Substitutions in an antibody Fv against L-arabinose isomerase

The target is L-arabinose isomerase from Aeropyrum, possibly just one domain of it.

Target sequence: MSSLAEVMRAVKTAVETFNNWLMGDMELVIDSIRDGIIKALVKQNCACSLDFSLKEELENAFKEAGLETEAEVLGWDVERGGYKVEIRLKNPG

Starting antibody: VH: EVQLVQSGAEVKKPGESLKISCKGSGYIFTGAYIGWVRQMPGEGLEWLGIIKPASSKTKYSPSFQGQVTISVDKSINTAYLHWSSLKASDTAMYFCARFDPYPEAREGKRGYKIPWGQGTLVTVSS VL: EIQMTQSPSTLSASVGDRVTITCRASQSVYFFLAWYQQKPGKAPKLLIYKASILASGVPSRFSASGSGTEFTLTISGLQPDDFATYYCQQYLRPTLAFGQGTKVEIK

Modelled complex:
Amino acid sequence: MSSLAEVMRAVKTAVETFNNWLMGDMELVIDSIRDGIIKALVKQNCACSLDFSLKEELENAFKEAGLETEAEVLGWDVERGGYKVEIRLKNPG
Amino acid sequence: EVQLVQSGAEVKKPGESLKISCKGSGYIFTGAYIGWVRQMPGEGLEWLGIIKPASSKTKYSPSFQGQVTISVDKSINTAYLHWSSLKASDTAMYFCARFDPYPEAREGKRGYKIPWGQGTLVTVSS
Amino acid sequence: EIQMTQSPSTLSASVGDRVTITCRASQSVYFFLAWYQQKPGKAPKLLIYKASILASGVPSRFSASGSGTEFTLTISGLQPDDFATYYCQQYLRPTLAFGQGTKVEIK
């Protein structure tokens, strides 16, 4: 079972790699981490269509950071200009 | 099989324009990044820049910003490196390569490799 | 801009030797570091990714470790095929900076 500190370090790493490699098109912003669920927003900063699965891209970024996850895209947040997502830890230990 | 095939060697004079190509096959071209790397004779590897083919977004090395242009033609799965006006100091070998930011996430599919092009020798001399 | 510095620049060794090359990043790249081997006239070949994971088809005499800003590549039992130039590269950011290279030469 991963400690909270280990999870937080992995989340920081995943956010940094995702945001760098999106090259300004999108930005992952963490809203909360509780009970193995990461609530976040993926801000869209371009008038671009996605040519990739947001679910898969998130899961890949987290796996590379050491966390097996399942991402779910919940819908568009008009006020914040981005996709609401939940990212659930599969194997917290 | 993933392959990157580059255009052939070039001999040019200073001031001339040049566009060299890197054609990808065996993978979804828009699903990965293409980077360009320079190697001057007897020297180390220098990254020039990288392009995200899906959006054509580019990032250049500060040393090369404004000196070259990286572009893609998604319809023929090809990336380009372009000079509007060559200098003698552009004489070098140029490589393209396909980069993936999440190699461990890919591990369970095929093991990870970075496909590189064979290189394009560019010679610029009077 | 993340700068990568390798040491040594040149290393003389004999077949069978244990060789260690170091790479230092100007800021933390976590585990997002790769090692390449290059022979004259050829494209670079990936050896290591994620700081320590061997790429496909790479012999087990190659190993690597490190995280953050300090990384090492080790060749245990150097073979004739291993005389080449080795480069580290960060991939935390798409500004894919390389180290300056380490040439491993026959003693």
């Amino acid at each position: 079972m991963s400690s909270l500190a280990e999870v937080m370090r992995a989340v920081k790493t995943a956010v940094e790699t995702f945001n760098n490699w999106l090259m300004g098109d999108m930005e992952l912003v963490i809203d909360s981490i509780r009970d193995g669920i990461i609530k976040a927003l993926v801000k869209q900063n371009c008038a671009c269509s996605l040519d990739f699965s947001l679910k898969e891209e998130l899961e890949n970024a987290f796996k590379e950071a050491g966390l097996e996850t399942e991402a779910e895209v919940l819908g568009w947040d008009v006020e914040r200009g981005g996709y609401k997502v939940e990212i659930r830890l599969k194997n917290p230990g | 099989e993933v392959q990157l095939v580059q255009s052939g060697a070039e001999v040019k004079k200073p001031g001339e324009s040049l566009k060299i190509s890197c054609k990808g096959s065996g993978y979804i071209f828009t699903g990965a990044y293409i980077g360009w790397v320079r190697q001057m004779p007897g020297e180390g590897l220098e990254w020039l820049g990288i392009i995200k083919p899906a959006s054509s977004k580019t990032k250049y090395s500060p040393s090369f910003q404004g000196q070259v242009t990286i572009s893609v033609d998604k319809s023929i799965n090809t990336a380009y490196l372009h000079w509007s006006s060559l200098k003698a100091s552009d004489t070098a070998m140029y490589f393209c390569a396909r980069f993936d930011p999440y190699p461990e996430a890919r591990e369970g599919k095929r093991g990870y490799k970075i496909p590189w092009g064979q290189g394009t020798l560019v010679t610029v001399s009077s | 801009e993340i700068q990568m510095t390798q040491s040594p620049s040149t290393l003389s060794a004999s077949v069978g030797d244990r060789v260690t090359i170091t790479c230092r990043a100007s800021q933390s790249v976590y585990f997002f570091l790769a090692w390449y081997q290059q022979k004259p006239g050829k494209a670079p070949k990936l050896l290591i990714y994620k700081a320590s994971i061997l790429a496909s088809g790479v012999p087990s005499r190659f190993s690597a470790s490190g995280s953050g800003t300090e990384f090492t590549l080790t060749i245990s039992g150097l073979q004739p095929d291993d005389f080449a130039t080795y480069y580290c590269q960060q991939y935390l950011r798409p500004t894919l900076a390389f180290g300056q290279g380490t040439k491993v030469e026959i003693k």

The site spans two helical stretches of the target, K12 to L22 and E56 to A65, plus loop residues including M23, D25 and D51. It combines hydrophobic W21 and M23 with several acidic side chains. Numbering is sequential along each chain. All structures and binding outcomes here are model predictions, and experiments might show something different.

Is heavy-chain I50→V/S55→G with light-chain Y91→R a gain-of-affinity combination? No, predicted affinity falls steeply. Originally, heavy-chain I50 rests against target W21, heavy-chain S55 hydrogen-bonds to target D25, and the light-chain Y91 backbone hydrogen-bonds to W21. The mutant cannot be placed reliably, so a disturbed tryptophan pocket and a missing hydroxyl are only plausible causes. The starting design remains the running best.

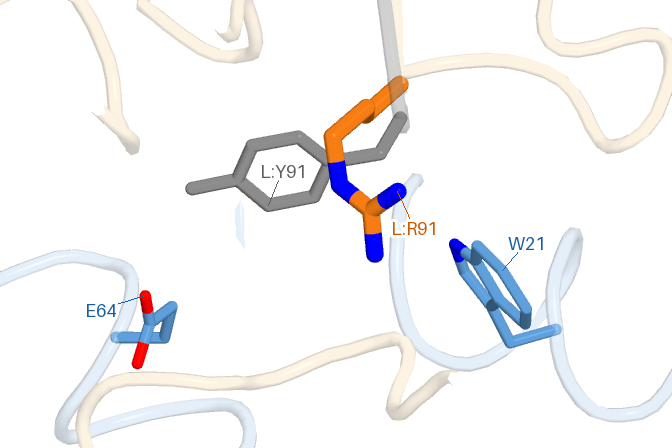
Light-chain Y91→R is overlaid on the earlier pose, with the old side chain gray, the new one orange, and target W21 and E64 blue. The close-ups each come from a single predicted structure, whose polar contacts are dashed; the text follows the consensus of the predictions, so the two can differ.

True or false: relative to the running best, heavy-chain A54→E with light-chain F32→L would favor binding? False; modelled binding is much worse, with no dependable pose. Heavy-chain A54 lies against target D51, which could repel a glutamate. Light-chain F32 covers target T13, T17 and E64, a surface that leucine may fit less well than a flat ring.

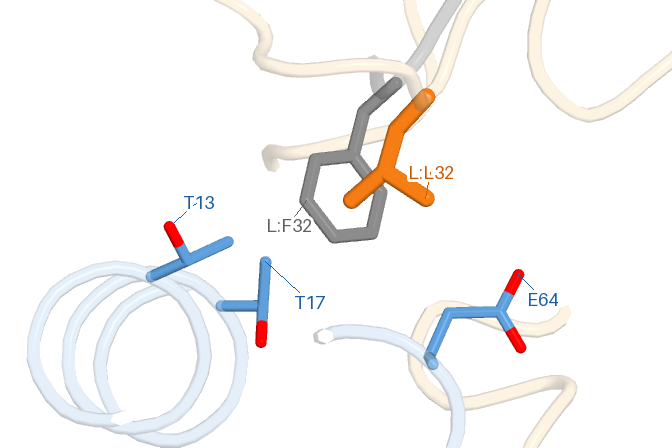
Light-chain F32→L is overlaid on the earlier pose beside target T13, T17 and E64.

Gain, loss or no change from heavy-chain Y102→R with light-chain R93→T? Essentially no change is predicted, and neither is kept. Heavy-chain Y102 lies along target E57, N60, A61 and E64; arginine forms a salt bridge to E57 and still touches the others. Light-chain 93 meets target N20 either way. Preserved coverage may explain the tie, although opposing effects could also cancel.

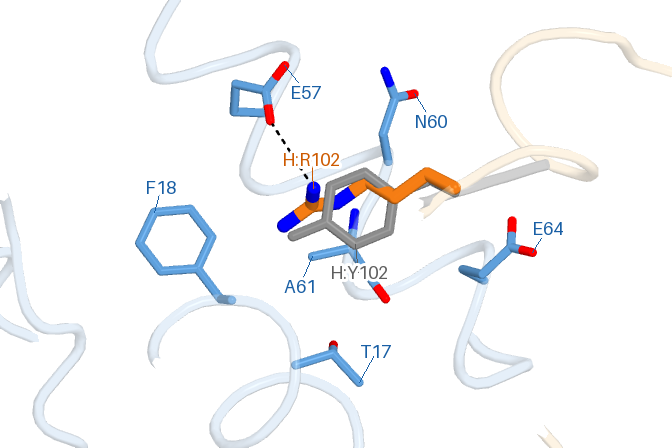
Heavy-chain Y102→R is shown with target E57, N60, A61 and E64.

May I ask whether heavy-chain E104→K with light-chain L92→S is bad news for binding? Yes, the prediction is very bad news. Heavy-chain E104 makes a backbone hydrogen bond to target E64, despite their like charges. Light-chain L92 touches target E16 and bonds through its backbone to target W21. Reversing the charge looks attractive, yet the pair yields no credible pose from which to assign blame.

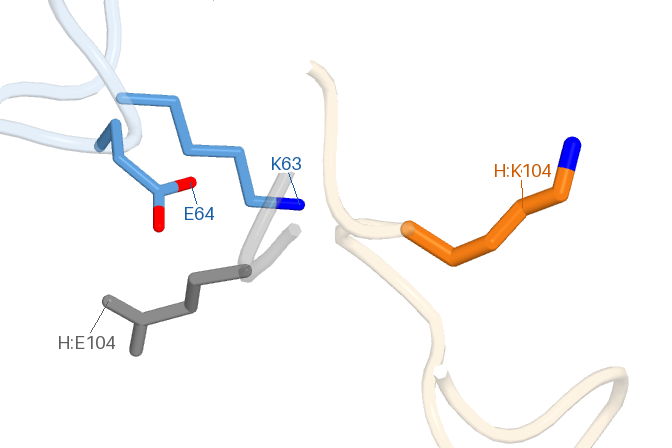
Heavy-chain E104→K is overlaid on the earlier pose near target K63 and E64.

Is the mutant with heavy-chain Y102→R and light-chain P94→S predicted to be the better binder here? No, it is predicted far worse, and its placement is uncertain. The same arginine is tolerated alongside light-chain R93→T, so suspicion falls on the serine. Light-chain P94 nestles against target N20, W21 and M23, and its ring probably supplies both nonpolar surface and loop rigidity.

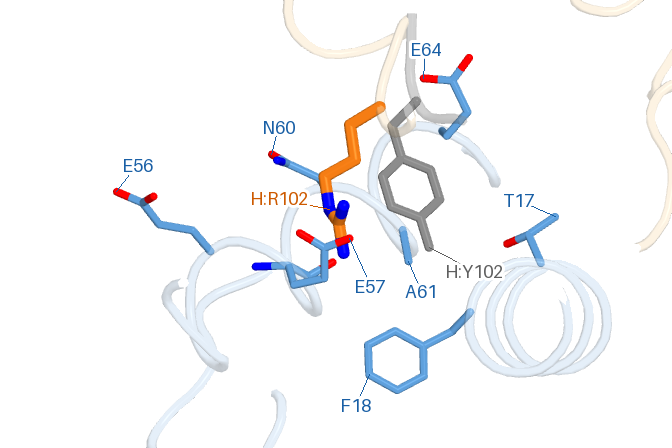
Heavy-chain Y102→R is overlaid on the earlier pose by target E57, N60, A61 and E64.

Does heavy-chain E104→P with light-chain L92→M/R93→K bring a gain in affinity? No, computed affinity drops sharply. The light chain keeps its backbone bond to target W21 and its contact with target N20, but position 92 no longer reaches target E16. Heavy-chain 104 and 105 both lose their backbone hydrogen bonds to target E64. Proline lacks an amide hydrogen and restricts loop shape, which may contribute.

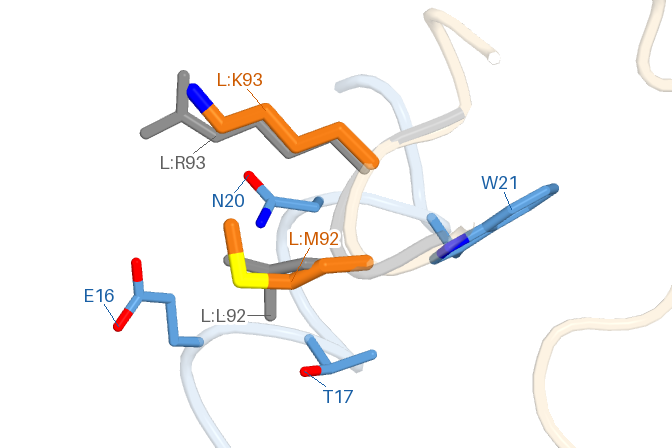
Light-chain L92→M/R93→K is shown with target E16, T17, N20 and W21.

True or false: heavy-chain Y102→V with light-chain K50→L/P94→K would bind better than the running best? False; it is expected to bind far worse, in a different pose. Heavy-chain 102 loses hold of the target helix, and light-chain 50 gives up its hydrogen bond to the target E64 backbone. Light-chain 94 trades target N20 and W21 for L22 and a salt bridge to D25, which apparently cannot compensate.

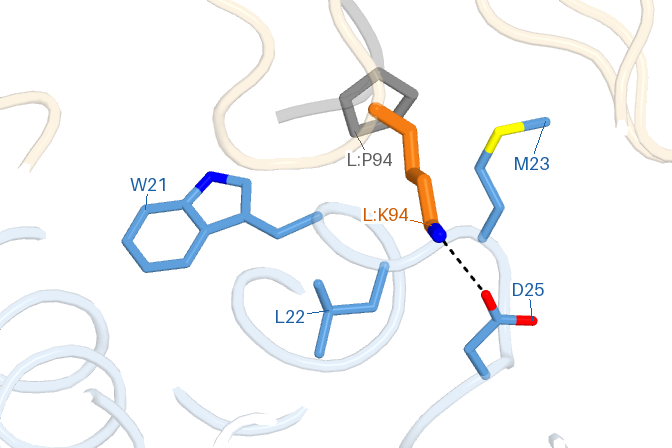
Light-chain P94→K appears with target W21, L22, M23 and D25, the old binder overlaid on the new pose.

Gain, loss or no change from heavy-chain A105→E with light-chain K50→V? A large predicted loss, without a trustworthy pose. Both original residues hydrogen-bond with target E64, and heavy-chain A105 also fits against target N60 and K63. Adding an acid while removing a lysine probably suits this acidic neighborhood poorly.

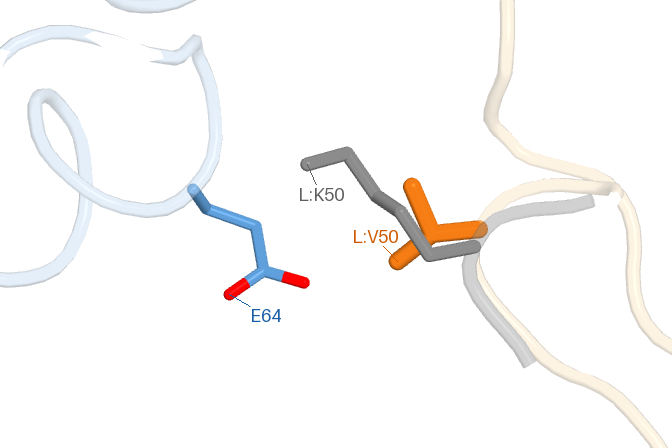
Light-chain K50→V is overlaid on the earlier pose beside target E64.

Might heavy-chain Y33→L with light-chain Y30→G be bad news for binding? Yes, modelled binding weakens. At heavy-chain 33, leucine still touches target W21 but loses the hydrogen bond to its backbone and the contact with target M23. Glycine at light-chain 30 gives up target T13 and E16, including a hydrogen bond to the latter. Heavy-chain F99 now reaches W21, seemingly too little to replace the tyrosines.

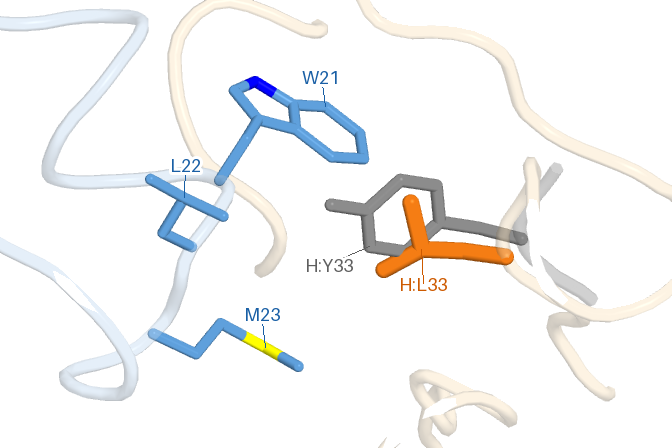
Heavy-chain Y33→L is shown with target W21, L22 and M23.

Is heavy-chain I50→E/A54→N predicted to make the better binder? No, it is predicted much worse. Heavy-chain 54 stays against target D51, but position 50 moves from target W21 to M23 as the pose shifts. Heavy-chain K52 and S55 lose their bonds to target D25, and heavy-chain K57 loses its bond to the M23 backbone. A charge in the tryptophan's hydrophobic pocket is a plausible trigger.

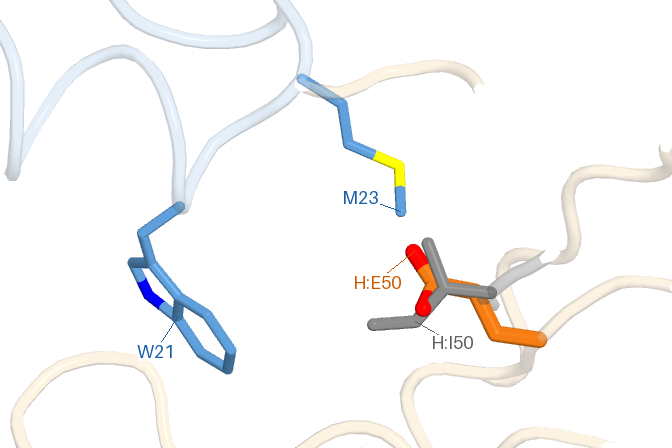
Heavy-chain I50→E is shown with target W21 and M23.

Is heavy-chain K52→R with light-chain R93→T a gain-of-affinity pair? Yes, predicted affinity improves, and this mutant becomes the running best. The partners are unchanged: heavy-chain 52 forms a salt bridge with target D25, and light-chain 93 touches target N20. Arginine's broad guanidinium group may engage the carboxylate better, but the contacts neither explain the gain nor show which substitution earns it.

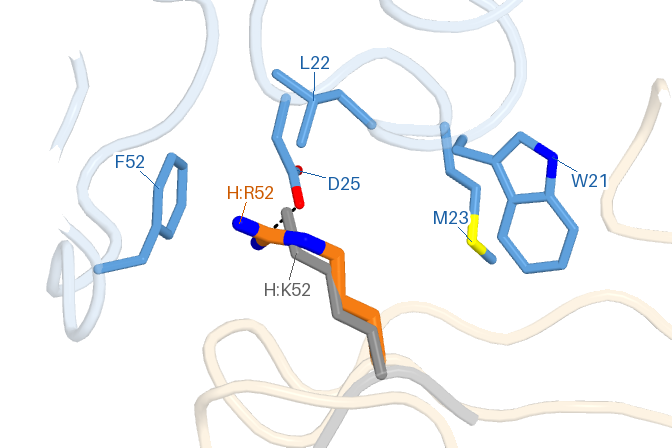
Heavy-chain K52→R is shown with target W21, M23, D25 and F52.

True or false: on this new running best, heavy-chain Y102→F with light-chain Y91→F would favor binding? False; removing these hydroxyls is predicted to weaken it. Light-chain 91 keeps its backbone bond to target W21, while heavy-chain 102 exchanges target E57 for T17. Light-chain K50 gains a salt bridge to target E64, but light-chain F32 leaves that residue and heavy-chain K57 loses its bond to target M23. Either hydroxyl might help position the loops.

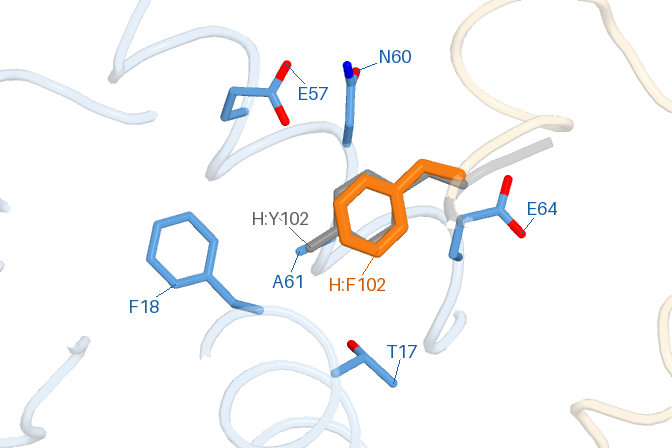
Heavy-chain Y102→F is shown with target T17, E57, N60, A61 and E64.

Gain, loss or no change from heavy-chain E104→H/A105→N with light-chain T93→W? A severe computed loss, with no reliable complex to inspect. Beforehand, both heavy-chain residues bond to target E64 through their backbones, and light-chain T93 sits against target N20. Larger side chains might crowd either spot.

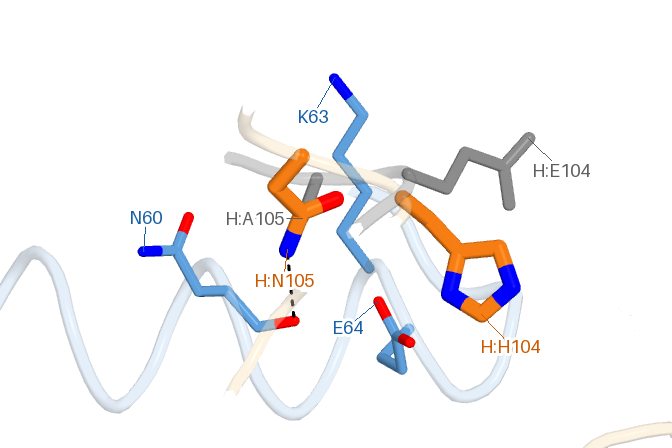
Heavy-chain E104→H/A105→N is shown with target N60, K63 and E64.

May I ask whether heavy-chain G31→K with light-chain F32→Y/I53→Y is bad news for binding? No, it is good news: predicted binding improves, and all three join the running best. Heavy-chain 31, previously without a steady contact, now grazes target D51 and E56, where positive charge may help. Light-chain Y32 retains the ring's contacts with target T13, T17 and E64, while light-chain 53 has no lasting contact before or after. Heavy-chain K57 loses its bond to target M23, and heavy-chain Y102 leaves target E57, so the contacts give no clear explanation.

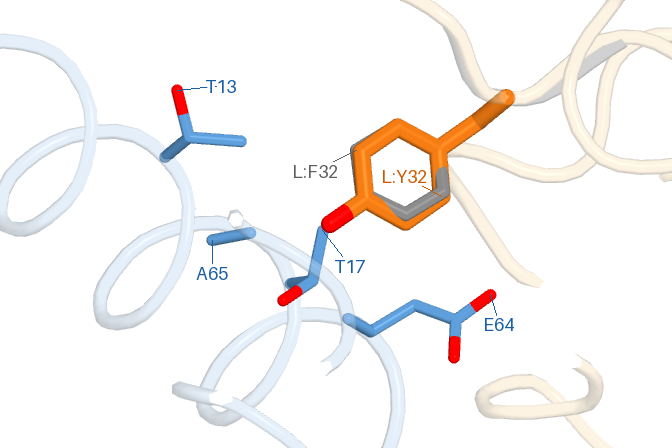
Light-chain F32→Y is shown with target T13, T17, E64 and A65.

Is the mutant with heavy-chain P103→H and light-chain Y32→H predicted to be the better binder? No, it is predicted far worse. Heavy-chain 103 stops touching target E64, and neighboring heavy-chain E104 loses its backbone bond there. Light-chain 32 swaps its broad contact for a hydrogen bond to target T17. The loosened grip on E64 may outweigh new contacts elsewhere with target T17, W21 and M23.

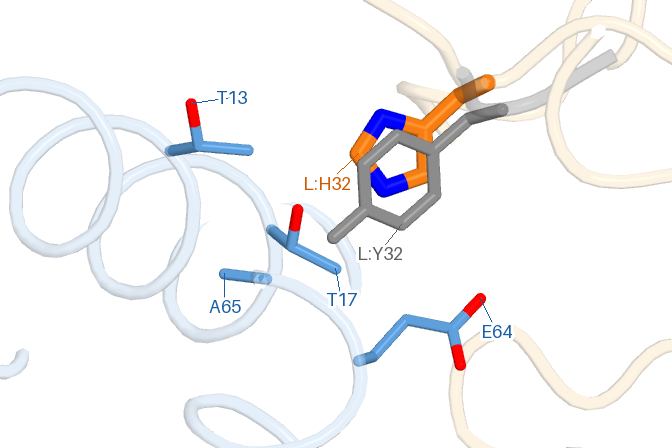
Light-chain Y32→H is shown with target T13, T17, E64 and A65.

The overall best carries heavy-chain G31→K/K52→R and light-chain F32→Y/I53→Y/R93→T. It is predicted to bind far better than the start, with a confidently modelled interface.

Final antibody: VH: EVQLVQSGAEVKKPGESLKISCKGSGYIFTKAYIGWVRQMPGEGLEWLGIIRPASSKTKYSPSFQGQVTISVDKSINTAYLHWSSLKASDTAMYFCARFDPYPEAREGKRGYKIPWGQGTLVTVSS VL: EIQMTQSPSTLSASVGDRVTITCRASQSVYFYLAWYQQKPGKAPKLLIYKASYLASGVPSRFSASGSGTEFTLTISGLQPDDFATYYCQQYLTPTLAFGQGTKVEIK

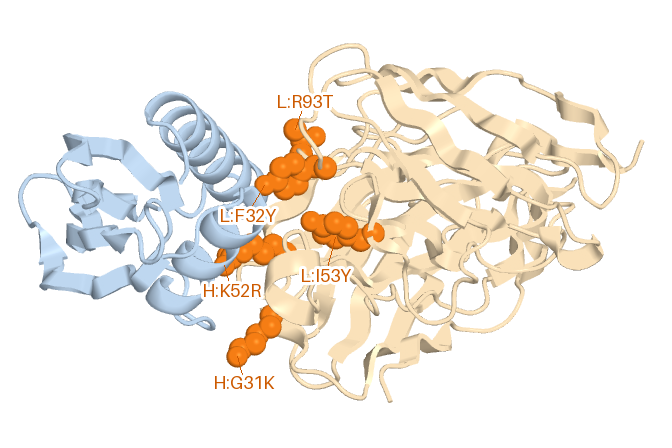
The final complex shows the target in pale blue and the binder in pale orange, with substituted side chains as orange spheres.

For this target, the predictions favor a nonpolar, partly aromatic pocket around W21, built from heavy-chain Y33, I50 and P101 and light-chain P94 and L96, with backbone hydrogen bonds from light-chain 91 and 92. They favor basic or hydroxyl-bearing partners for the acids: heavy-chain R52, S55 and K57 at target D25, heavy-chain K74 and perhaps K31 at target D51, and light-chain Y30 at target E16. Around target E64, they favor the backbone geometry of heavy-chain P103, E104 and A105, tyrosine or possibly arginine at heavy-chain 102, lysine at light-chain 50, and tyrosine or phenylalanine at light-chain 32.

Because every mutant combines substitutions, these preferences are inferences. The predictions argue against putting charge into the W21 pocket, adding acids beside the target's own, trimming contacting aromatic rings to smaller side chains, or reshaping the loop that holds E64, even to remove an apparent charge conflict.